# Side-chain substitutions in a minibinder against a bacterial DUF2007 protein

A largely helical surface that mixes nonpolar side chains with charged ones poses a chemical problem: a binder must shield the former from water without burying the latter unpaired. Here that surface belongs to a bacterial DUF2007 domain-containing protein, and its partner is an 86-residue minibinder.

Target: MIELIRSNDVVLIGFARSILEAAEIPVLVADSHMSLMEGSIGVFGQRLLVPRDHAAQARRLLTDAGIAHELRQP

Starting binder: SEEESSEEFLRRLSEKGDEVARELAGEEIDEEQVKRLARMPLSGGMGREFLEFFRKIIEYQPEEAREGLRELFEELLRELEEAENQ

Co-folded model of the target and the binder:
Amino acid sequence: MIELIRSNDVVLIGFARSILEAAEIPVLVADSHMSLMEGSIGVFGQRLLVPRDHAAQARRLLTDAGIAHELRQP
Amino acid sequence: SEEESSEEFLRRLSEKGDEVARELAGEEIDEEQVKRLARMPLSGGMGREFLEFFRKIIEYQPEEAREGLRELFEELLRELEEAENQ
């Protein structure tokens, strides 16, 4: 799994997730902290992850959607 | 056909958007973050899809929050229309 986006903007992550799932790309959204079960939110982001085999397609779709500035780059 | 594939994608996007918007019903929505996000899809050609997604978020929000969010939606729609005319 490769991280495409890390952001504390839940609307951004939600929109990106909707796009990738509509294209039938497997998507994982992971918090950078443990679950809300602990009740502590010291974490400031979610991570949008896709399989390596889908990463190029996913980046293209998100770039076409206008959110390329949020994509994780080395 | 390619057109059917595009229509199928947009239909699935609408379905997934509704599911995600419902999951966000309990989240506080930061208007400044939405404004920042919206500028990219508005100029990138998926502005209408973003606004449809945002409208769904509004419908799942508490009634007391909806008025302010609807005002933001109208502002973003004006920005989309201006971008399309340029």
């Amino acid at each position: 799994m490769i991280e495409l986006i890390r952001s504390n903007d839940v609307v951004l992550i939600g929109f990106a997730r909707s796009i990738l799932e509509a294209a039938e790309i497997p998507v994982l959204v992971a918090d950078s902290h443990m679950s809300l079960m602990e009740g502590s939110i010291g974490v400031f982001g979610q991570r949008l992850l896709v399989p390596r085999d889908h990463a190029a397609q996913a980046r293209r779709l998100l770039t076409d959607a206008g959110i390329a500035h949020e994509l994780r780059q080395p | 056909s390619e057109e059917e594939s595009s229509e199928e994608f947009l239909r699935r996007l609408s379905e997934k958007g509704d599911e995600v918007a419902r999951e966000l019903a309990g989240e506080e929505i930061d208007e400044e973050q939405v404004k920042r996000l919206a500028r990219m899809p508005l100029s990138g050609g998926m502005g209408r899809e973003f606004l449809e997604f945002f409208r769904k978020i509004i419908e799942y929000q508490p009634e007391e929050a909806r008025e302010g969010l609807r005002e933001l939606f109208e502002e973003l729609l004006r920005e989309l229309e201006e971008a399309e005319n340029q």

All structures and binding effects, however plausible, are computed rather than measured. Each design modifies the parent, the best binder so far. Substituted residues belong to the binder, and the residues they contact belong to the target.

## Design 1

Phe9 to Glu, Glu27 to Lys and Phe50 to Lys alter contacts with target Ala22/Ala23, Val10 (marginal) and Val11/Phe15, respectively. Together they greatly hurt predicted binding. Glu9 only grazes the alanines and Lys50 loses Val11, suggesting that charges suit these nonpolar patches poorly.

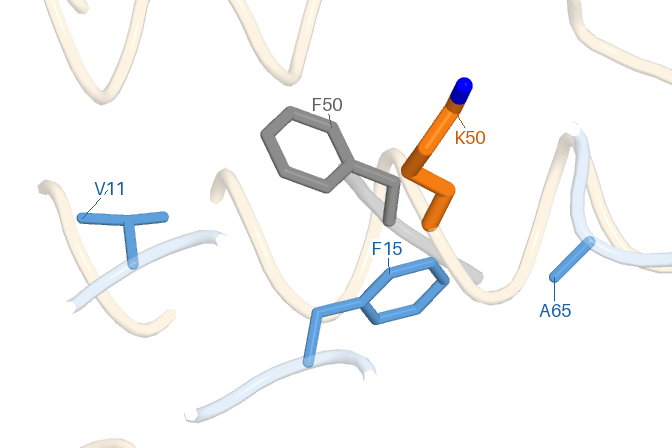
Phe50 to Lys beside target Val11, Phe15 and Ala65, with the old side chain gray, the new orange and target residues blue. Only one of the repeated predictions is pictured each time, with dashes for its possible hydrogen bonds; only those that persist from model to model count as bonds in the text.

## Design 2

Lys16, against target Ser18 and Glu21, becomes Leu, and loop residue Ile29, against Val11, becomes Val. Modelled binding is inferior to the parent's. Both keep their partners and Leu16 adds Ala22, but removing a positive charge near Glu21 may be costly.

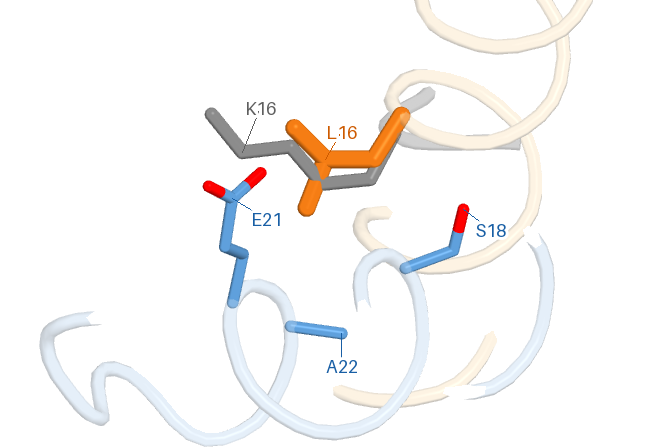
Lys16 to Leu beside target Ser18, Glu21 and Ala22.

## Design 3

Phe9 to Met and Arg12 to Asn alter helix 1 around target Ala22, while Leu37 to Glu alters helix 2 over Val11 and Leu12. The variant is predicted to be a much weaker binder. No reliable pose emerges, though a carboxylate facing nonpolar side chains is a plausible cause.

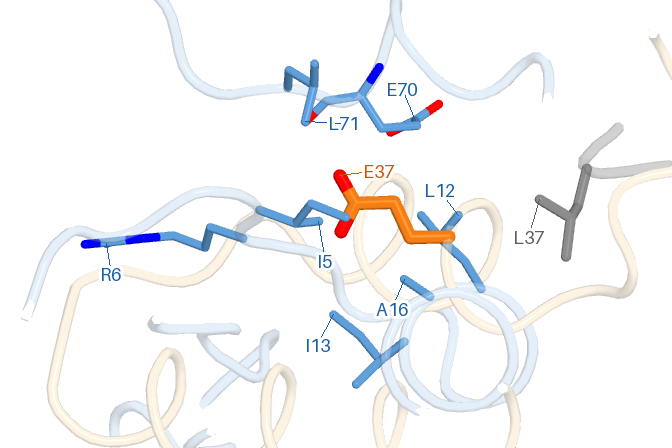
Leu37 to Glu, overlaid on the parent's pose, with target residues including Leu12, Ile13 and Glu70.

## Design 4

Leu37 to Glu now accompanies Phe53 to Val and Ile57 to Met in helix 3. All three original residues touch target Val11, and Phe53 also covers Gly14 and Phe15. The combination sharply reduces expected binding. The pose is again uncertain, and suspicion falls on the shared Glu37, although it is never isolated.

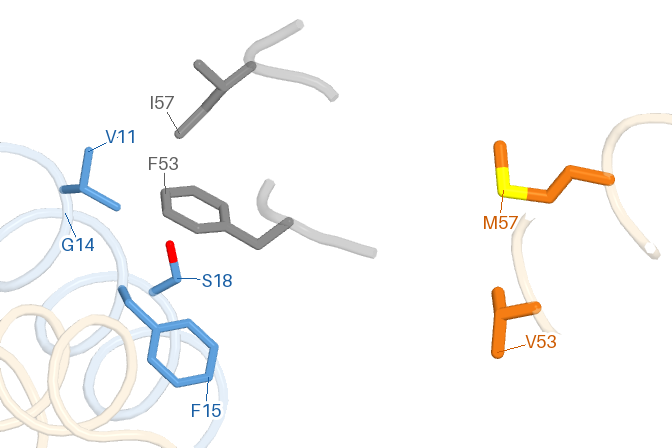
Phe53 to Val and Ile57 to Met, overlaid on the parent's pose, near target Val11, Gly14 and Phe15.

## Design 5

Gln33, hydrogen-bonded to target Asn8, becomes Leu, and Met46, against Ile19 and Ala65, becomes Asn. In silico, this looks like a downgrade. Leu33 cannot hydrogen-bond through its side chain, and Asn46 trades Ile19 for a bond to the Asp64 backbone, apparently insufficient compensation.

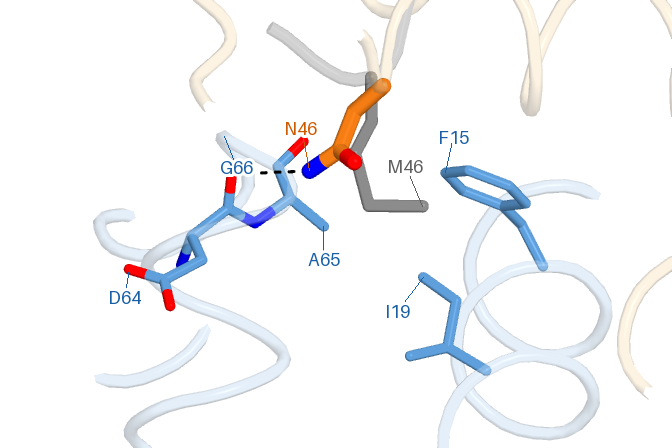
Met46 to Asn near target Ile19, Asp64 and Ala65.

## Design 6

Arg12 to Tyr, Lys16 to Leu and Glu49 to Tyr replace residues that respectively bond to the target's Ala22 backbone, lie against Ser18/Glu21 and graze Phe15. The set hurts computed binding. Tyr49 packs against Phe15 and bonds to Ser18, but losing Arg12's hydrogen bond and two positive charges near target glutamates may outweigh this.

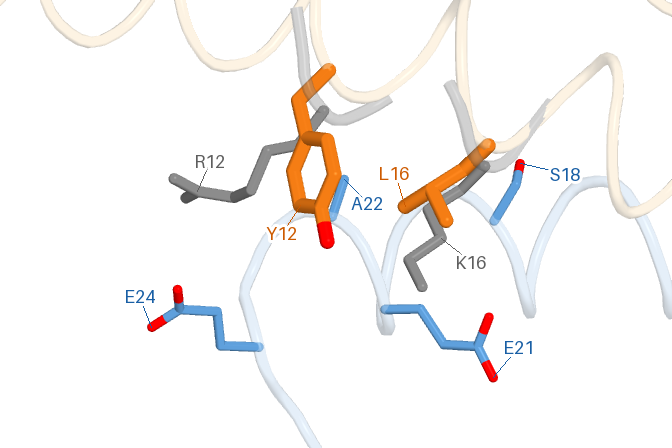
Lys16 to Leu and Arg12 to Tyr beside target Ser18, Glu21, Ala22 and Glu24.

## Design 7

Val20, over target Gly14 and Arg17, becomes Leu, and Ile29, on Val11, becomes Val. Predicted binding is far inferior. Leu20 loses Arg17, binder Phe50 and Ile57 leave Val11, and binder Phe53 leaves Gly14. The longer leucine may prop the helices apart.

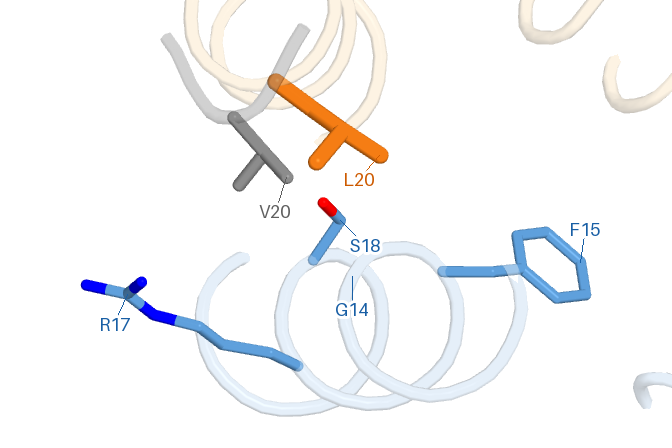
Val20 to Leu beside target Gly14, Phe15, Arg17 and Ser18.

## Design 8

Glu4 to Leu and Glu27 to Val change loop residues with little target contact, while Leu37 to Val shortens a side chain on Val11 and Leu12. The variant is a stronger predicted binder and becomes the parent. Val27 now rests on Val10, Val37 keeps both partners, and Leu4 brushes Ala22 and Ala23. Binder Arg12 gains a salt bridge to Glu24, and binder Gln33 bonds to the Asn8 backbone. Added nonpolar coverage and less negative charge against an acidic site may both contribute.

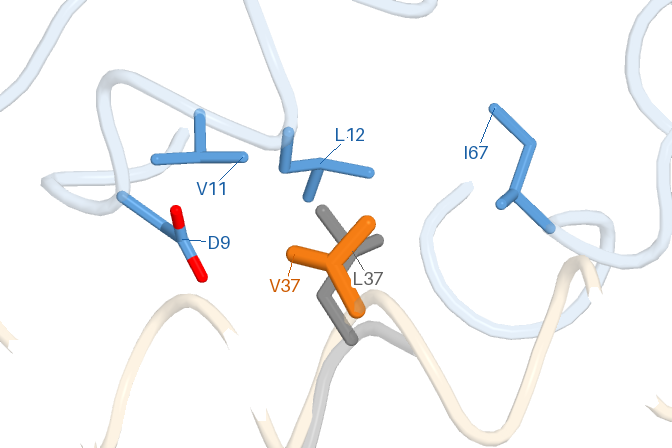
Leu37 to Val near target Asp9, Val11, Leu12 and Ile67.

## Design 9

Lys16 to His, Leu24 to Tyr and Val34 to Ala alter contacts with target Ser18/Glu21, Val10 and Val11 (marginal), respectively. Their effect is a large reduction in modelled binding. His16 adds Ala22 and Tyr24 bonds to the Gly14 backbone, while binder Gln33 loses its backbone bond. These contacts do not explain so large a decline.

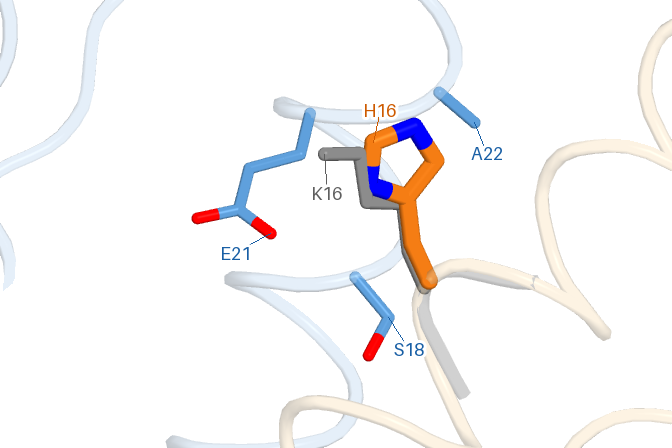
Lys16 to His beside target Ser18, Glu21 and Ala22.

## Design 10

Lys16, beside target Glu21, becomes Arg; Arg36, grazing Asp9, becomes Ser; and Val37, on Val11 and Leu12, becomes Thr. Computationally, this appears to be a step down. Arg16 forms a salt bridge with Glu21 but approaches target Arg17, and Thr37 bonds to Asp9 but loses Val11. Repulsion and lost packing may outweigh the polar gains.

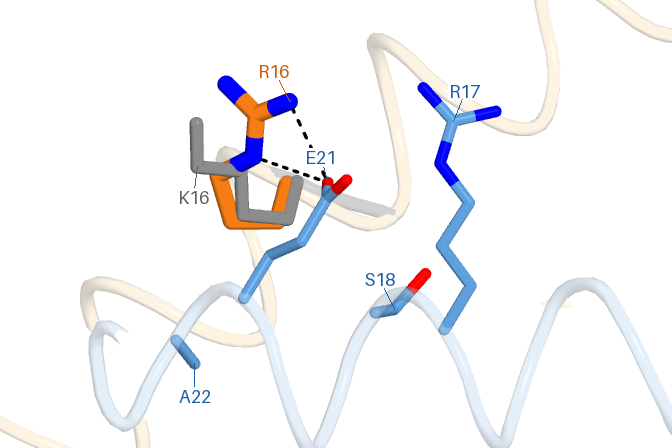
Lys16 to Arg beside target Arg17, Ser18, Glu21 and Ala22.

## Design 11

Arg12, paired with target Glu24, becomes Met, and Leu13, among Ser18, Ile19 and Ala22, becomes Lys. The pair severely hurts predicted binding. The salt bridge disappears and the pose shifts, pulling binder Leu24 off Val10 and binder Ile29 off Val11. A charge against Ile19 probably compounds the loss.

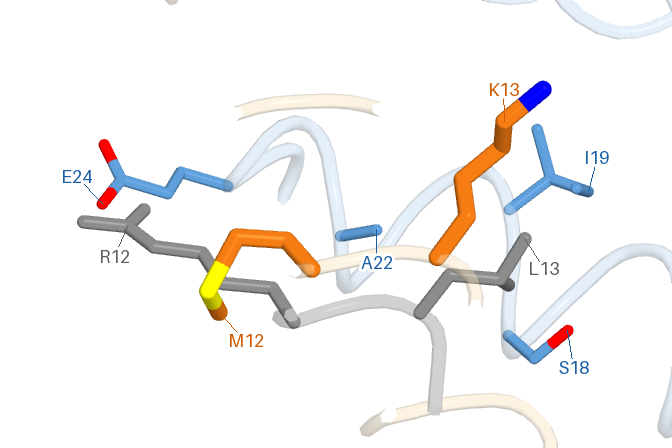
Leu13 to Lys and Arg12 to Met beside target Ser18, Ile19, Ala22 and Glu24.

## Design 12

Lys16 to Leu, Glu49 to Phe and Phe50 to Leu alter contacts with target Ser18/Glu21, Phe15 (marginal) and Val11/Phe15, respectively. Computed binding falls far below the parent's. Phe49 and Leu50 both touch Phe15, but Leu50 misses Val11. A neighbouring ring apparently cannot replace Phe50, although Leu16 may share the blame.

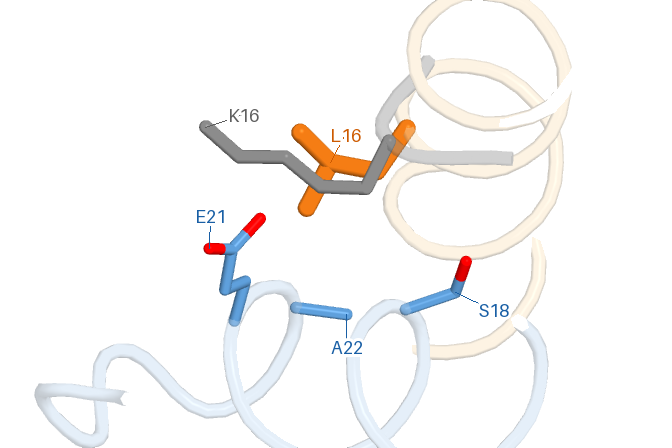
Lys16 to Leu near target Ser18, Glu21 and Ala22.

## Design 13

Phe9, on target Ala22 and Ala23, becomes Met, and Pro41, on Phe15, becomes Val. This variant is expected to bind more strongly and becomes the parent. The contacts are unchanged and offer no explanation, but replacing proline restores a backbone NH and might steady helix 2.

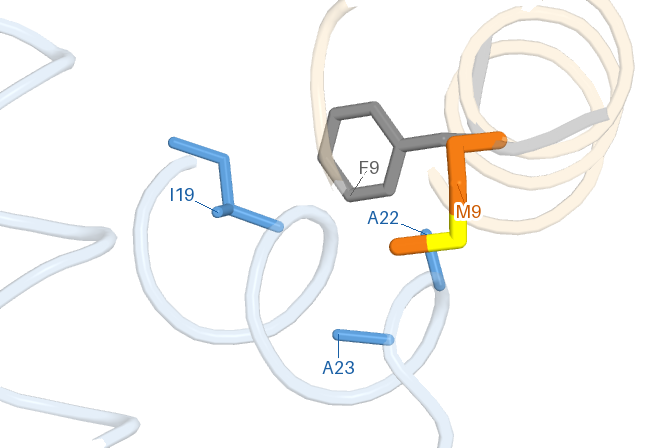
Phe9 to Met beside target Ile19, Ala22 and Ala23.

## Design 14

Met46, spanning target Ile19 and Ala65, becomes Ser, and Phe50, spanning Val11 and Phe15, becomes Ile. These changes greatly reduce modelled binding. Ser46 retains only Ala65 and Ile50 only Phe15, suggesting that the smaller side chains lack the necessary reach.

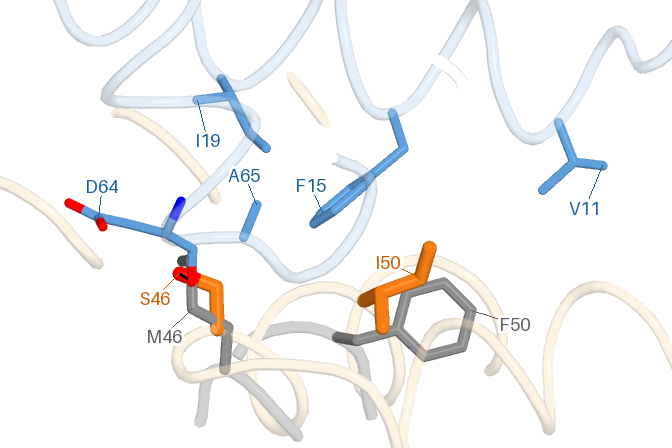
Met46 to Ser and Phe50 to Ile near target Val11, Phe15, Ile19 and Ala65.

## Design 15

Gly44, skimming the target from Asp64 to Gly66, becomes Ala, and Glu49, grazing Phe15, becomes Gln. In silico, this looks like an upgrade, and both substitutions are carried forward. Ala44 packs against Ala65, Gln49 stays peripheral, and the Ile19 contact passes from binder Met46 to Met9. Alanine's methyl group, its helix preference and the removal of a negative charge could each help.

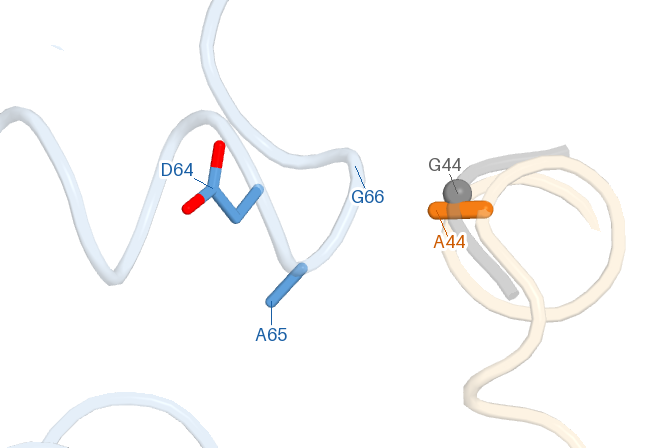
Gly44 to Ala beside target Asp64, Ala65 and Gly66.

## Design 16

Glu3, hydrogen-bonded to target Gln57, becomes Leu; Met9, on Ile19, Ala22 and Ala23, becomes Phe; and Ser14, without a steady partner, becomes Ala. The set neither helps nor hurts predicted binding appreciably, so the parent stays. Leu3 trades the hydrogen bond for contact with Leu61, and Phe9 keeps methionine's partners, suggesting that either fits there.

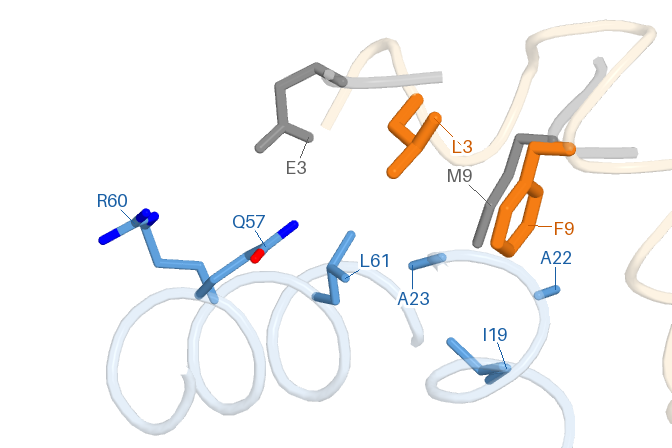
Met9 to Phe and Glu3 to Leu near target Ile19, Ala22, Ala23, Gln57 and Leu61.

## What the predictions favor

Design 15 is the best overall, with predicted binding far better than the start's. It carries Glu4 to Leu, Phe9 to Met, Glu27 to Val, Leu37 to Val, Pro41 to Val, Gly44 to Ala and Glu49 to Gln.

Final binder: SEELSSEEMLRRLSEKGDEVARELAGVEIDEEQVKRVARMVLSAGMGRQFLEFFRKIIEYQPEEAREGLRELFEELLRELEEAENQ

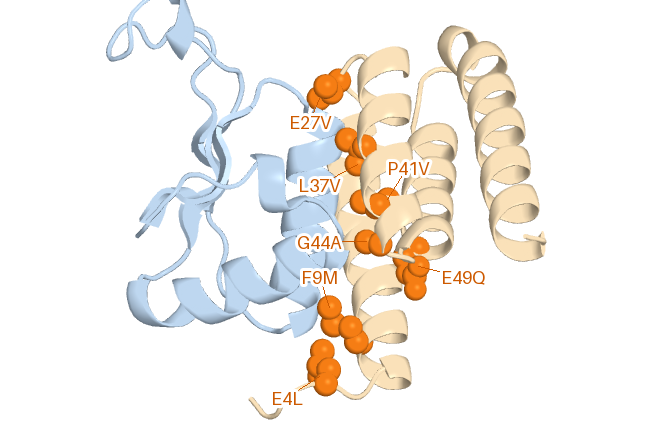
The final complex, with the target pale blue, the binder pale orange and side chains that differ from the start as orange spheres.

Because the substitutions come in groups, individual preferences are inferences. The predictions favor nonpolar coverage of the target helix from Val10 to Ala23. On the binder, this means Phe50 and Phe53 around target Phe15, with Phe50 also reaching Val11, and Leu13 with Met or Phe at position 9 over Ile19 and Ala22. Binder Leu24 and Val27 cover Val10, compact valines suit positions 20, 37 and 41, and Ala44 and Met46 meet target Ala65.

Around this core, the predictions favor keeping binder Arg12, Lys16, Glu23 and Gln33 opposite target Glu24, Glu21, Arg17 and Asn8, respectively. They disfavor charged or polar residues at binder positions 13, 37, 46 and 50, extra bulk at 20, smaller side chains at 50, and hydrogen bonds gained at the expense of nonpolar packing.